The surface this binder covers runs along a helix near the C terminus of the target, an HTH hxlR-type domain-containing protein, and extends to a polar patch formed by an earlier part of the chain. The binder is a 76-residue minibinder.

Target sequence: MDQHRSGCPINLTLEVLGDRWSLIVIRDVMFGNRRHFRELLGQSEEGIASNILSTRLKRLVAEGLLFKSPDPSHAQKSIYSLSEPAIELVPLLVQMGAWGRRHTPVSKELSIRAQLLEEGGPIMWQCFMDELRHIHLGAPKPAKSVLEELQDAYLRVVAEEAASS

Starting binder: NPEEAETDALLARMEGFTVEELHAELLRQLAESPEAQAMINRAMVVMEGASDDVKKKALRILFRRARKRIAAERRQ

Structure prediction before any mutation:
């Protein structure tokens, strides 16, 4: 996209993030801790194709939303990390999830984390962004983990479903 | 699907296990994935008050998902 349709901030954001896959990839890195190409591809809930994932990762790196670096823990793999601008997408992704929960036929299992983040509000979002800064950018480790809280909620939904089966 | 069949066979061999036996065996089966082991261990903490039947059913669900994830990673 070499030309912008307008200088509207919403339009300019969509020119970076407005395709079907860019925010899904960011979500999977951010919430799912999927830091490698194979994880992003193989664990895609929406079934992203390999060529699309490759193109989207390259674009997200070029746009400064992801960093790609060698993974010293996994021979011949790259690790993807969120940048500060990508971490700042947390409130946007939370509100996108909130809208989806009200207006689309969401699944209970995949929506529980969005529910917690919406209910937790800006204080929880700040804590989550600080945790992501620790994980991806080397900032100090926060006292509490939002990711653990979200995982616990997910595990409780799995247990509830097991109880009703 | 051969990965699903293998997972089914593993779970069939664990039929009748106590919660403790199932938990230990799932950790052995997931030895190559510390992340999956950590999730299984955390599930035991979260489900502390649940019945044994609920714990076993939930652990089987989580194991299938972990096996699917690991299989997908191996193919890439």
């Amino acid at each position: 996209m070499d030309q912008h349709r307008s200088g509207c901030p919403i339009n300019l954001t969509l020119e970076v993030l407005g395709d079907r896959w860019s925010l899904i990839v960011i979500r999977d890195v951010m919430f799912g801790n999927r830091r490698h190409f194979r994880e992003l591809l193989g664990q895609s809930e929406e079934g992203i194709a390999s060529n699309i994932l490759s193109t989207r990762l390259k674009r997200l790196v070029a746009e400064g939303l992801l960093f790609k670096s060698p993974d010293p823990s996994h021979a011949q793999k790259s690790i993807y990390s969120l940048s500060e601008p990508a971490i700042e997408l947390v409130p946007l992704l939370v509100q996108m999830g909130a809208w989806g929960r009200r207006h689309t036929p969401v699944s209970k299992e995949l929506s529980i984390r969005a529910q917690l983040l919406e209910e937790g509000g800006p204080i929880m979002w700040q804590c989550f962004m600080d945790e992501l800064r620790h994980i991806h950018l080397g900032a100090p480790k926060p006292a509490k983990s939002v990711l653990e809280e979200l995982q616990d909620a997910y595990l409780r939904v799995v247990a509830e479903e097991a109880a009703s089966s | 699907n051969p990965e699903e069949a293998e997972t089914d066979a593993l779970l069939a061999r664990m039929e009748g296990f106590t919660v403790e036996e199932l938990h230990a065996e799932l950790l052995r089966q997931l030895a190559e994935s510390p992340e999956a082991q950590a999730m299984i261990n955390r599930a035991m903490v979260v489900m502390e008050g649940a019945s044994d039947d609920v714990k076993k059913k939930a652990l089987r669900i989580l194991f299938r998902r972990a096996r699917k994830r690991i299989a997908a990673e191996r193919r890439q």

Every structure and outcome here is a computed view of the interface, not a laboratory measurement.

At the start, the binder's third helix lies against target D152, L155, R156 and A159. Its fourth helix passes over target V158, A162 and A163, then reaches E109, Y154 and the patch around E39 and Q43. Each step mutates the parent, meaning the best design so far, and is compared with it. Mutated positions always belong to the binder.

What is your verdict on A to E at position 43 with V to Y at position 46: a help, a hindrance, or neither? A large hindrance to predicted binding, so the parent stays. In the third helix, binder A43 rests on target L155, and V46 fits against D152, L155 and R156. The variant has no reliable docked arrangement. A charge beside leucine and a bulky ring in a snug spot could each be responsible.

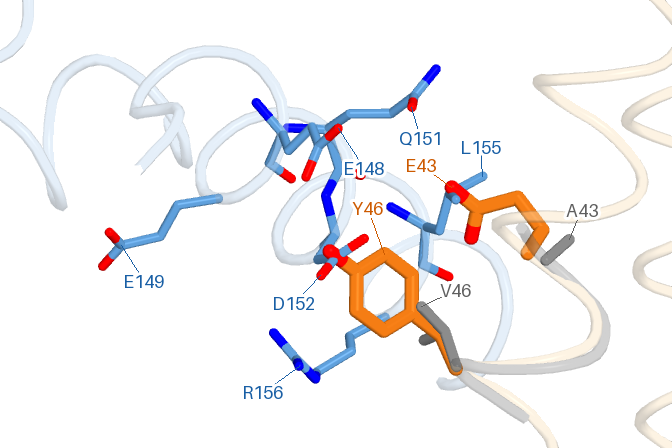
A to E at 43 and V to Y at 46, overlaid on the parent's pose near target D152, L155 and R156, with old side chains gray, new ones orange and target residues blue. Each close-up shows one of several predicted models, with close polar atoms joined by dashes; the discussion ignores those that don't recur across predictions.

Can you tell whether L to D at position 62 compromises predicted binding? It does, severely, and is discarded. Binder L62, in the fourth helix, sits against target L155 and V158; with aspartate, the binder cannot be placed with confidence. Burying a carboxylate against these hydrocarbon side chains probably costs hydration and returns nothing.

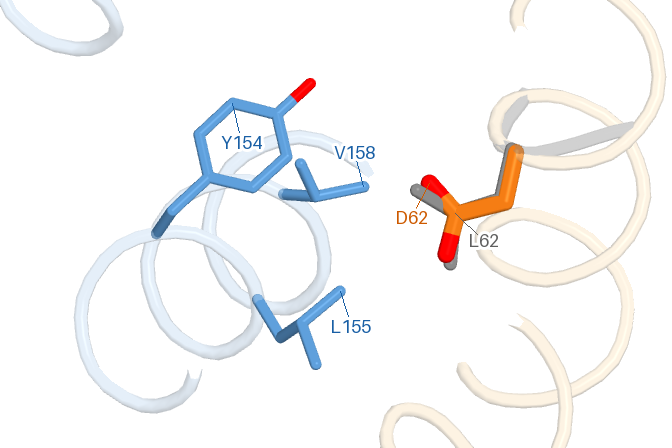
L to D at 62, overlaid on the parent's pose near target Y154, L155 and V158.

Does N to S at position 1, with A to F at position 50, make the modelled binder stickier? Yes, it is predicted to be stickier, and this becomes the parent. Position 1 makes no lasting contact either way. Neither does A50, in the loop between the third and fourth helices, but F50 reaches target A159 and E160. Binder M39 also gains contact with target L155, and binder A58 with A159. The ring, covering more surface, is the likelier cause, though neither mutation is tested alone.

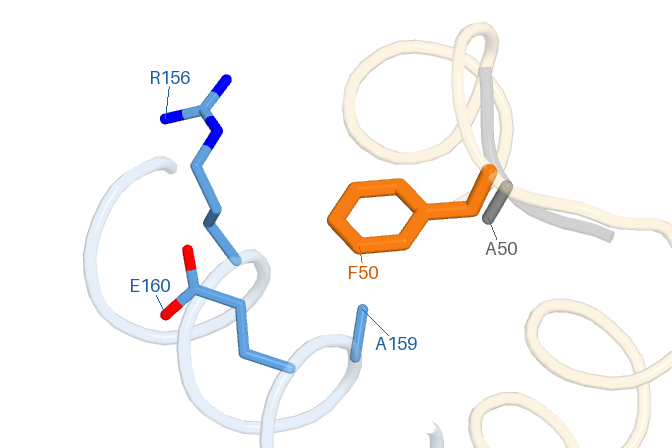
A to F at 50, with target R156, A159 and E160.

How would you characterise F to Q at position 50 with K to I at position 57? Impaired binding, as modelled, so neither is kept. Q50 gives up the ring's contacts with target A159 and E160. In the fourth helix, I57 still touches target A162 but cannot make lysine's hydrogen bond to the S165 backbone. The new contacts of binder M39 and A58 also vanish. Either mutation could explain the decline.

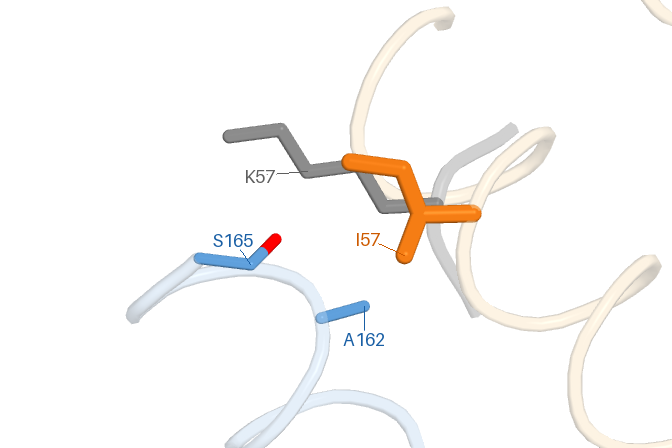
K to I at 57, with target A162 and S165.

Relative to the parent, would E to V at position 73 be expected to raise or lower binding? It is predicted to raise it, and V73 is carried forward. Near the end of the fourth helix, binder E73 hydrogen-bonds to target Q43, but in the starting model it also lies near the like-charged E39. Valine nestles against target R38 and Q43, its backbone hydrogen-bonds to R38, and binder Q76 reaches R38 too. Removing the charge plausibly lets this end settle against the target.

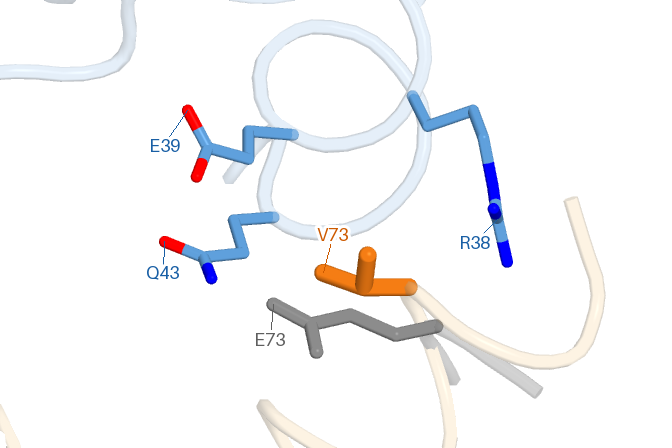
E to V at 73, with target R38, E39 and Q43.

Is Q to L at position 76 a help, a hindrance, or neither? Neither, by prediction, so Q76 stays. This terminal binder residue lies against target R38, L41 and G42, and leucine keeps R38 and L41. The glutamine amide seems dispensable, while extra hydrophobicity earns nothing.

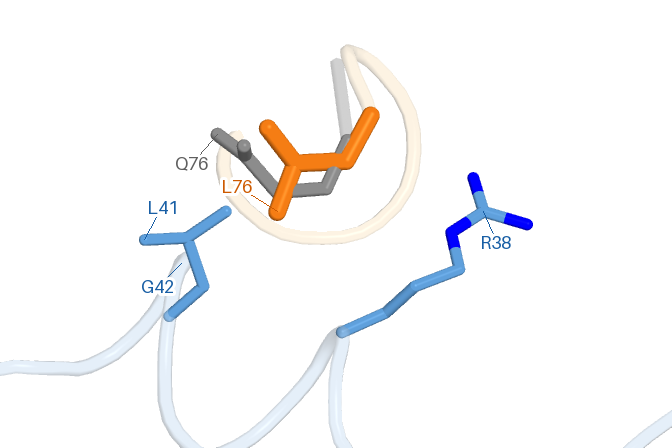
Q to L at 76, with target R38, L41 and G42.

Would you say V to P at position 73 compromises predicted binding? Yes, modelled binding falls sharply, and valine stays. P73 loses the contacts with target R38 and Q43, including the backbone hydrogen bond, and binder Q76 comes away from R38, L41 and G42. Proline lacks a backbone NH and probably distorts the helix end that presents both residues.

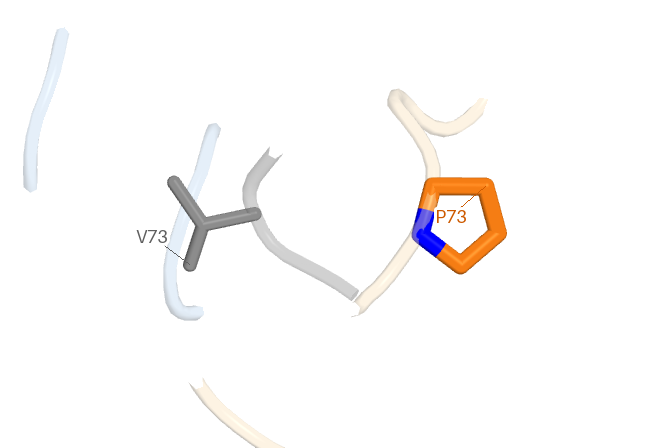
V to P at 73, with the parent overlaid on the new pose.

Do M to P at position 39 and A to M at position 43 make a stickier binder, as modelled? No, it is predicted to be less sticky, and the pair is dropped. Both parent residues meet target L155 from the third helix. P39 only grazes Q151 and L155, while M43 extends to V158. Binder M47 loses target A159, and binder L62 loses V158. Proline may disturb the helix, or methionine may crowd its neighbours.

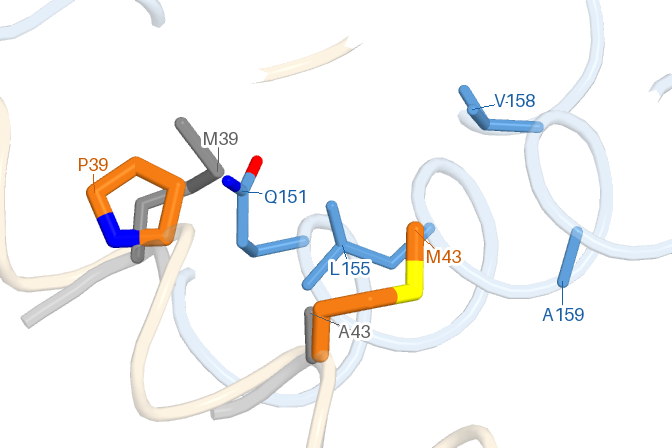
M to P at 39 and A to M at 43, with target Q151, L155, V158 and A159.

How would you describe the outcome of R to H at position 69? Essentially unchanged predicted binding, so the parent stands. Both side chains lean on target Q43 from the fourth helix, suggesting that arginine's length and charge are not essential here.

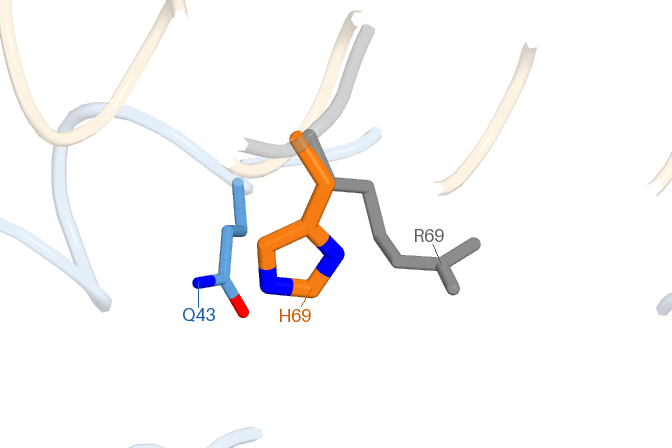
R to H at 69, with target Q43.

Is A to L at position 72 expected to raise or lower binding? Lower it, the prediction says, and alanine stays. Binder A72, in the fourth helix, sits against target G42. Leucine also reaches R38 and Q43, but binder V73 loses its backbone hydrogen bond to R38, and Q76 leaves G42. Glycine allows a close approach, which a larger side chain probably obstructs.

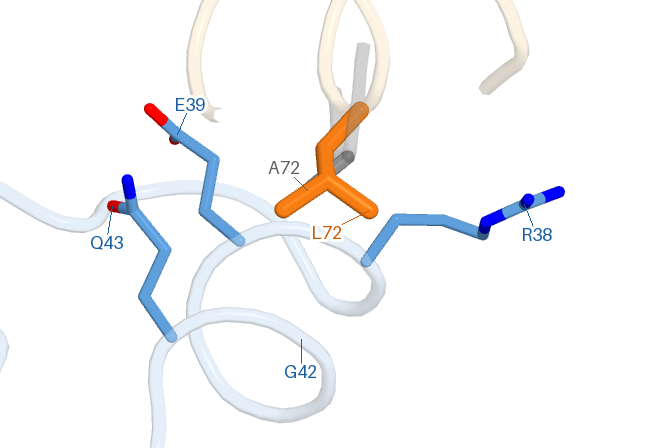
A to L at 72, with the parent overlaid on the new pose, near target R38, G42 and Q43.

What is your verdict on Q to R at position 76? A hindrance to predicted binding, so it is not kept. Arginine hydrogen-bonds to the backbone of target L41 and touches G42 and G47, but gives up R38. Glutamine and leucine both retain R38, so the new positive charge may be a poor neighbour for that arginine.

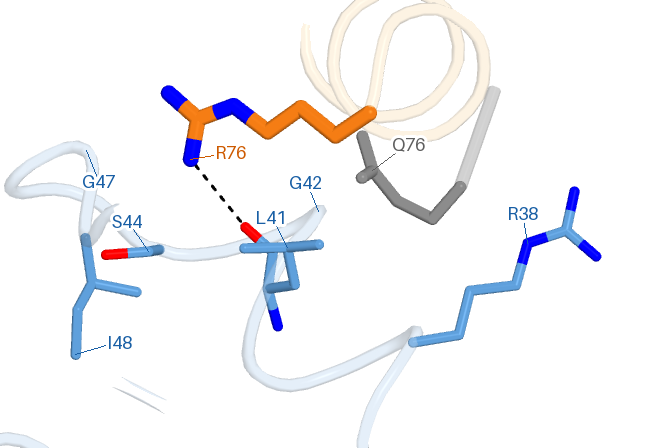
Q to R at 76, with target R38, L41, G42 and G47.

Can you tell whether A to I at position 58 compromises computed binding? It does, greatly, and the parent stays. Binder A58, in the fourth helix, just brushes target V158, A159 and A162. With isoleucine, no dependable complex emerges. The light contact apparently marks a gap too narrow for a branched side chain.

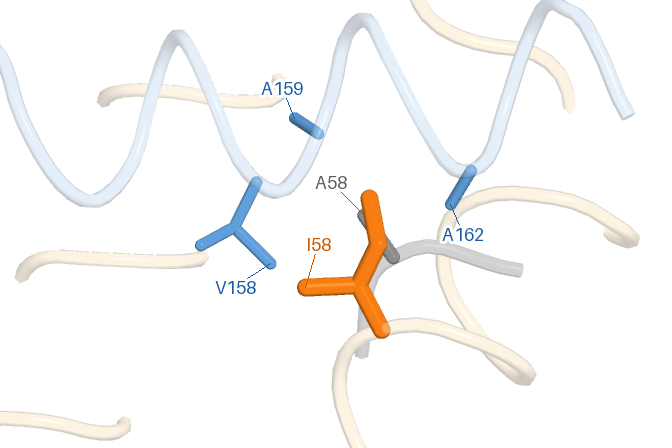
A to I at 58, with target V158, A159 and A162.

Does A to M at position 72 make the modelled binder stickier? No, less sticky in the prediction, so it is discarded. Methionine touches target G42, just as alanine does, and the contacts alone do not explain the loss. Taken with leucine, it suggests that this position prefers a small residue.

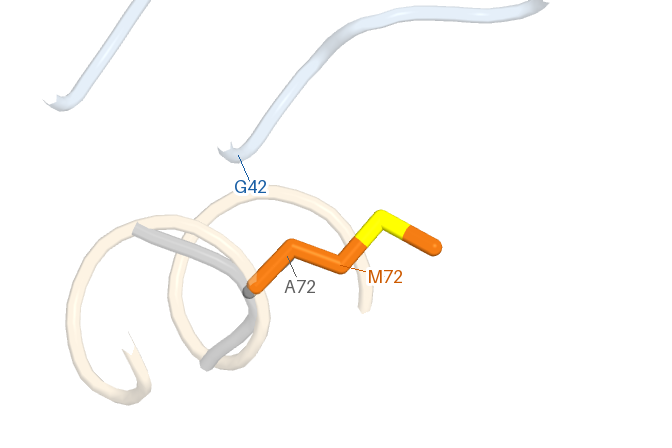
A to M at 72, with target G42.

How would you characterise V to F at position 46? Heavily impaired binding, as computed; valine stays. The ring still meets target D152, L155 and R156, but binder M47 loses A159, F50 loses E160, and V73 loses its hydrogen bond to R38. A new salt bridge from binder R65 to target E161 does not compensate. The added bulk probably shifts the whole binder, which would also fit the earlier tyrosine result.

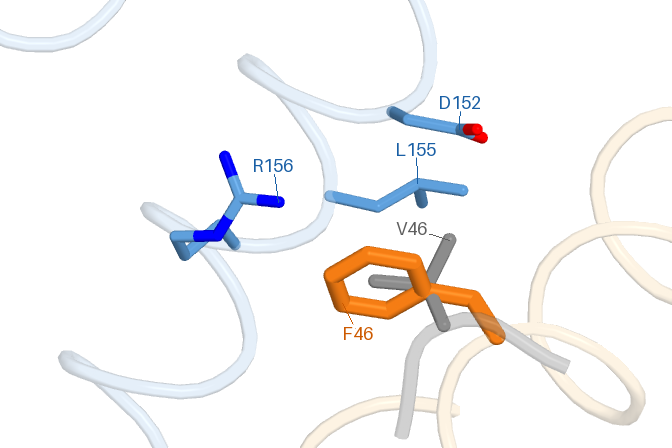
V to F at 46, with target D152, L155 and R156.

Against the parent, would L to F at position 62 with A to L at position 72 be expected to raise or lower binding? They are predicted to lower it, and both are dropped. F62 keeps target L155 and V158, and L72 keeps G42, but binder A43, V73 and Q76 lose target L155, Q43 and L41 respectively. L72 alone is already unfavourable, so the effect of F62 remains uncertain.

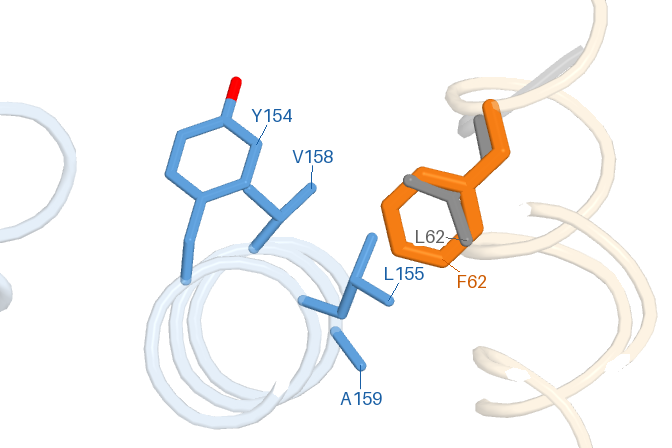
L to F at 62, with target Y154, L155, V158 and A159.

Does R to I at position 65 help, hinder, or do neither? It hinders predicted binding, and arginine stays. From the fourth helix, binder R65 forms a salt bridge with target E109 and a hydrogen bond to Y154. Short, nonpolar isoleucine makes neither and merely skims Y154, while binder M39 loses target L155. This spot seems to need both reach and polarity.

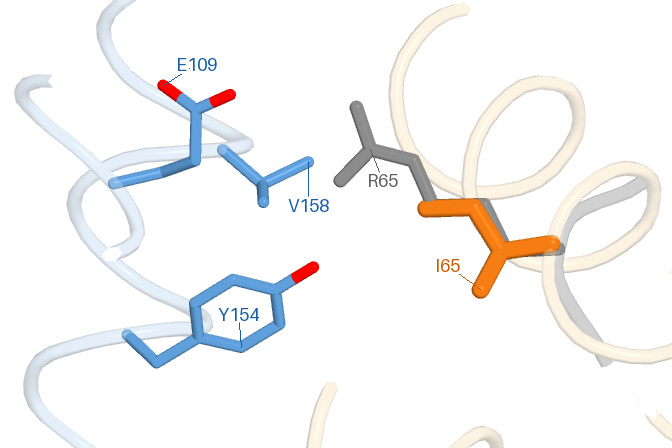
R to I at 65, with target E109, Y154 and V158.

Would you say V to I at position 46 with V to E at position 73 compromises modelled binding? Yes, predicted binding weakens, and the parent stands. I46 keeps valine's contacts with target D152, L155 and R156. E73 loses R38 and Q43 and sits beside the negative E39. Reversing the earlier gain at 73 could explain the result, leaving isoleucine's effect unknown.

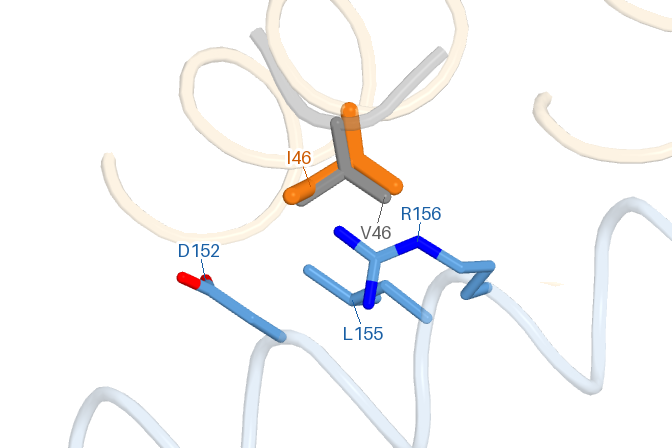
V to I at 46, with target D152, L155 and R156.

Are M to W at position 39 and I to Y at position 61 predicted to make the binder stickier? No, less sticky as modelled, so neither is kept. W39 spreads from target L155 to Q151 and Y154. In the fourth helix, Y61 retains isoleucine's contact with target V158 and hydrogen-bonds to E109. Binder R65 gains a salt bridge with target E45, yet V73 loses its hydrogen bond to R38. Either ring may disturb the fit despite the added contacts.

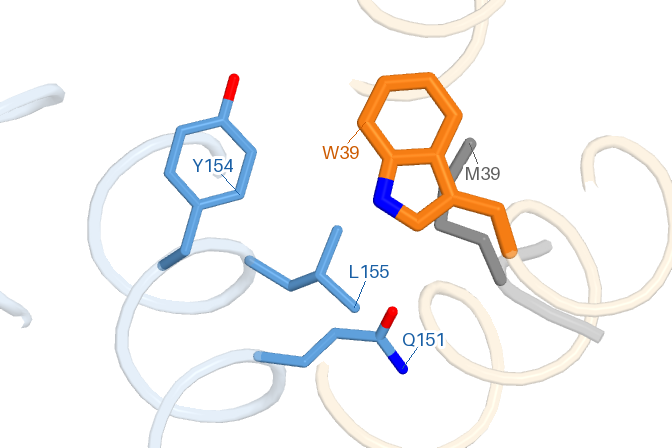
M to W at 39, with target Q151, Y154 and L155.

The best design overall carries N to S at position 1, A to F at position 50 and E to V at position 73. It is predicted to bind far better than the start, with a confidently modelled interface.

Final binder: SPEEAETDALLARMEGFTVEELHAELLRQLAESPEAQAMINRAMVVMEGFSDDVKKKALRILFRRARKRIAAVRRQ

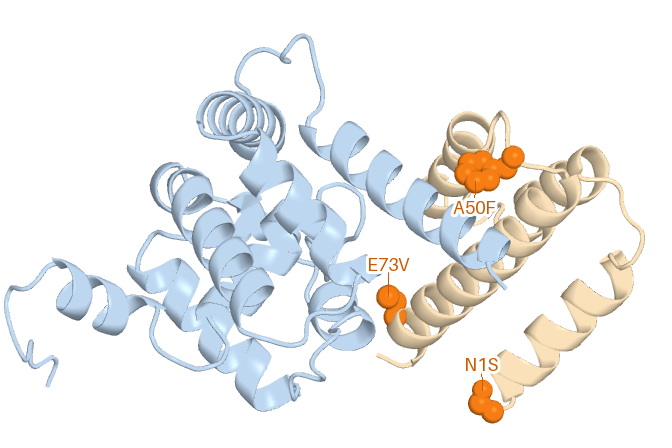
The whole final complex, with the target pale blue, the binder pale orange and side chains that differ from the start as orange spheres.

The predictions favour a close nonpolar fit along target L155, V158 and A159, supplied by binder M39, A43, V46, M47, I61 and L62. They favour compact residues at 46 and 58, and a large ring appears welcome at loop position 50, over target A159 and E160. Polar contacts border this core: binder R65 with target E109 and Y154, and, less directly tested, R42 with D152 and K57 with the S165 backbone. At the patch around target R38, G42 and Q43, the models prefer alanine at 72 and uncharged valine at 73, while tolerating histidine at 69 and leucine at 76. They disfavour aspartate at 62, added bulk at 58 or 72, a ring at 46, glutamate or proline at 73, and arginine at 76. Added contacts appear worthwhile only when the rest of the interface stays seated.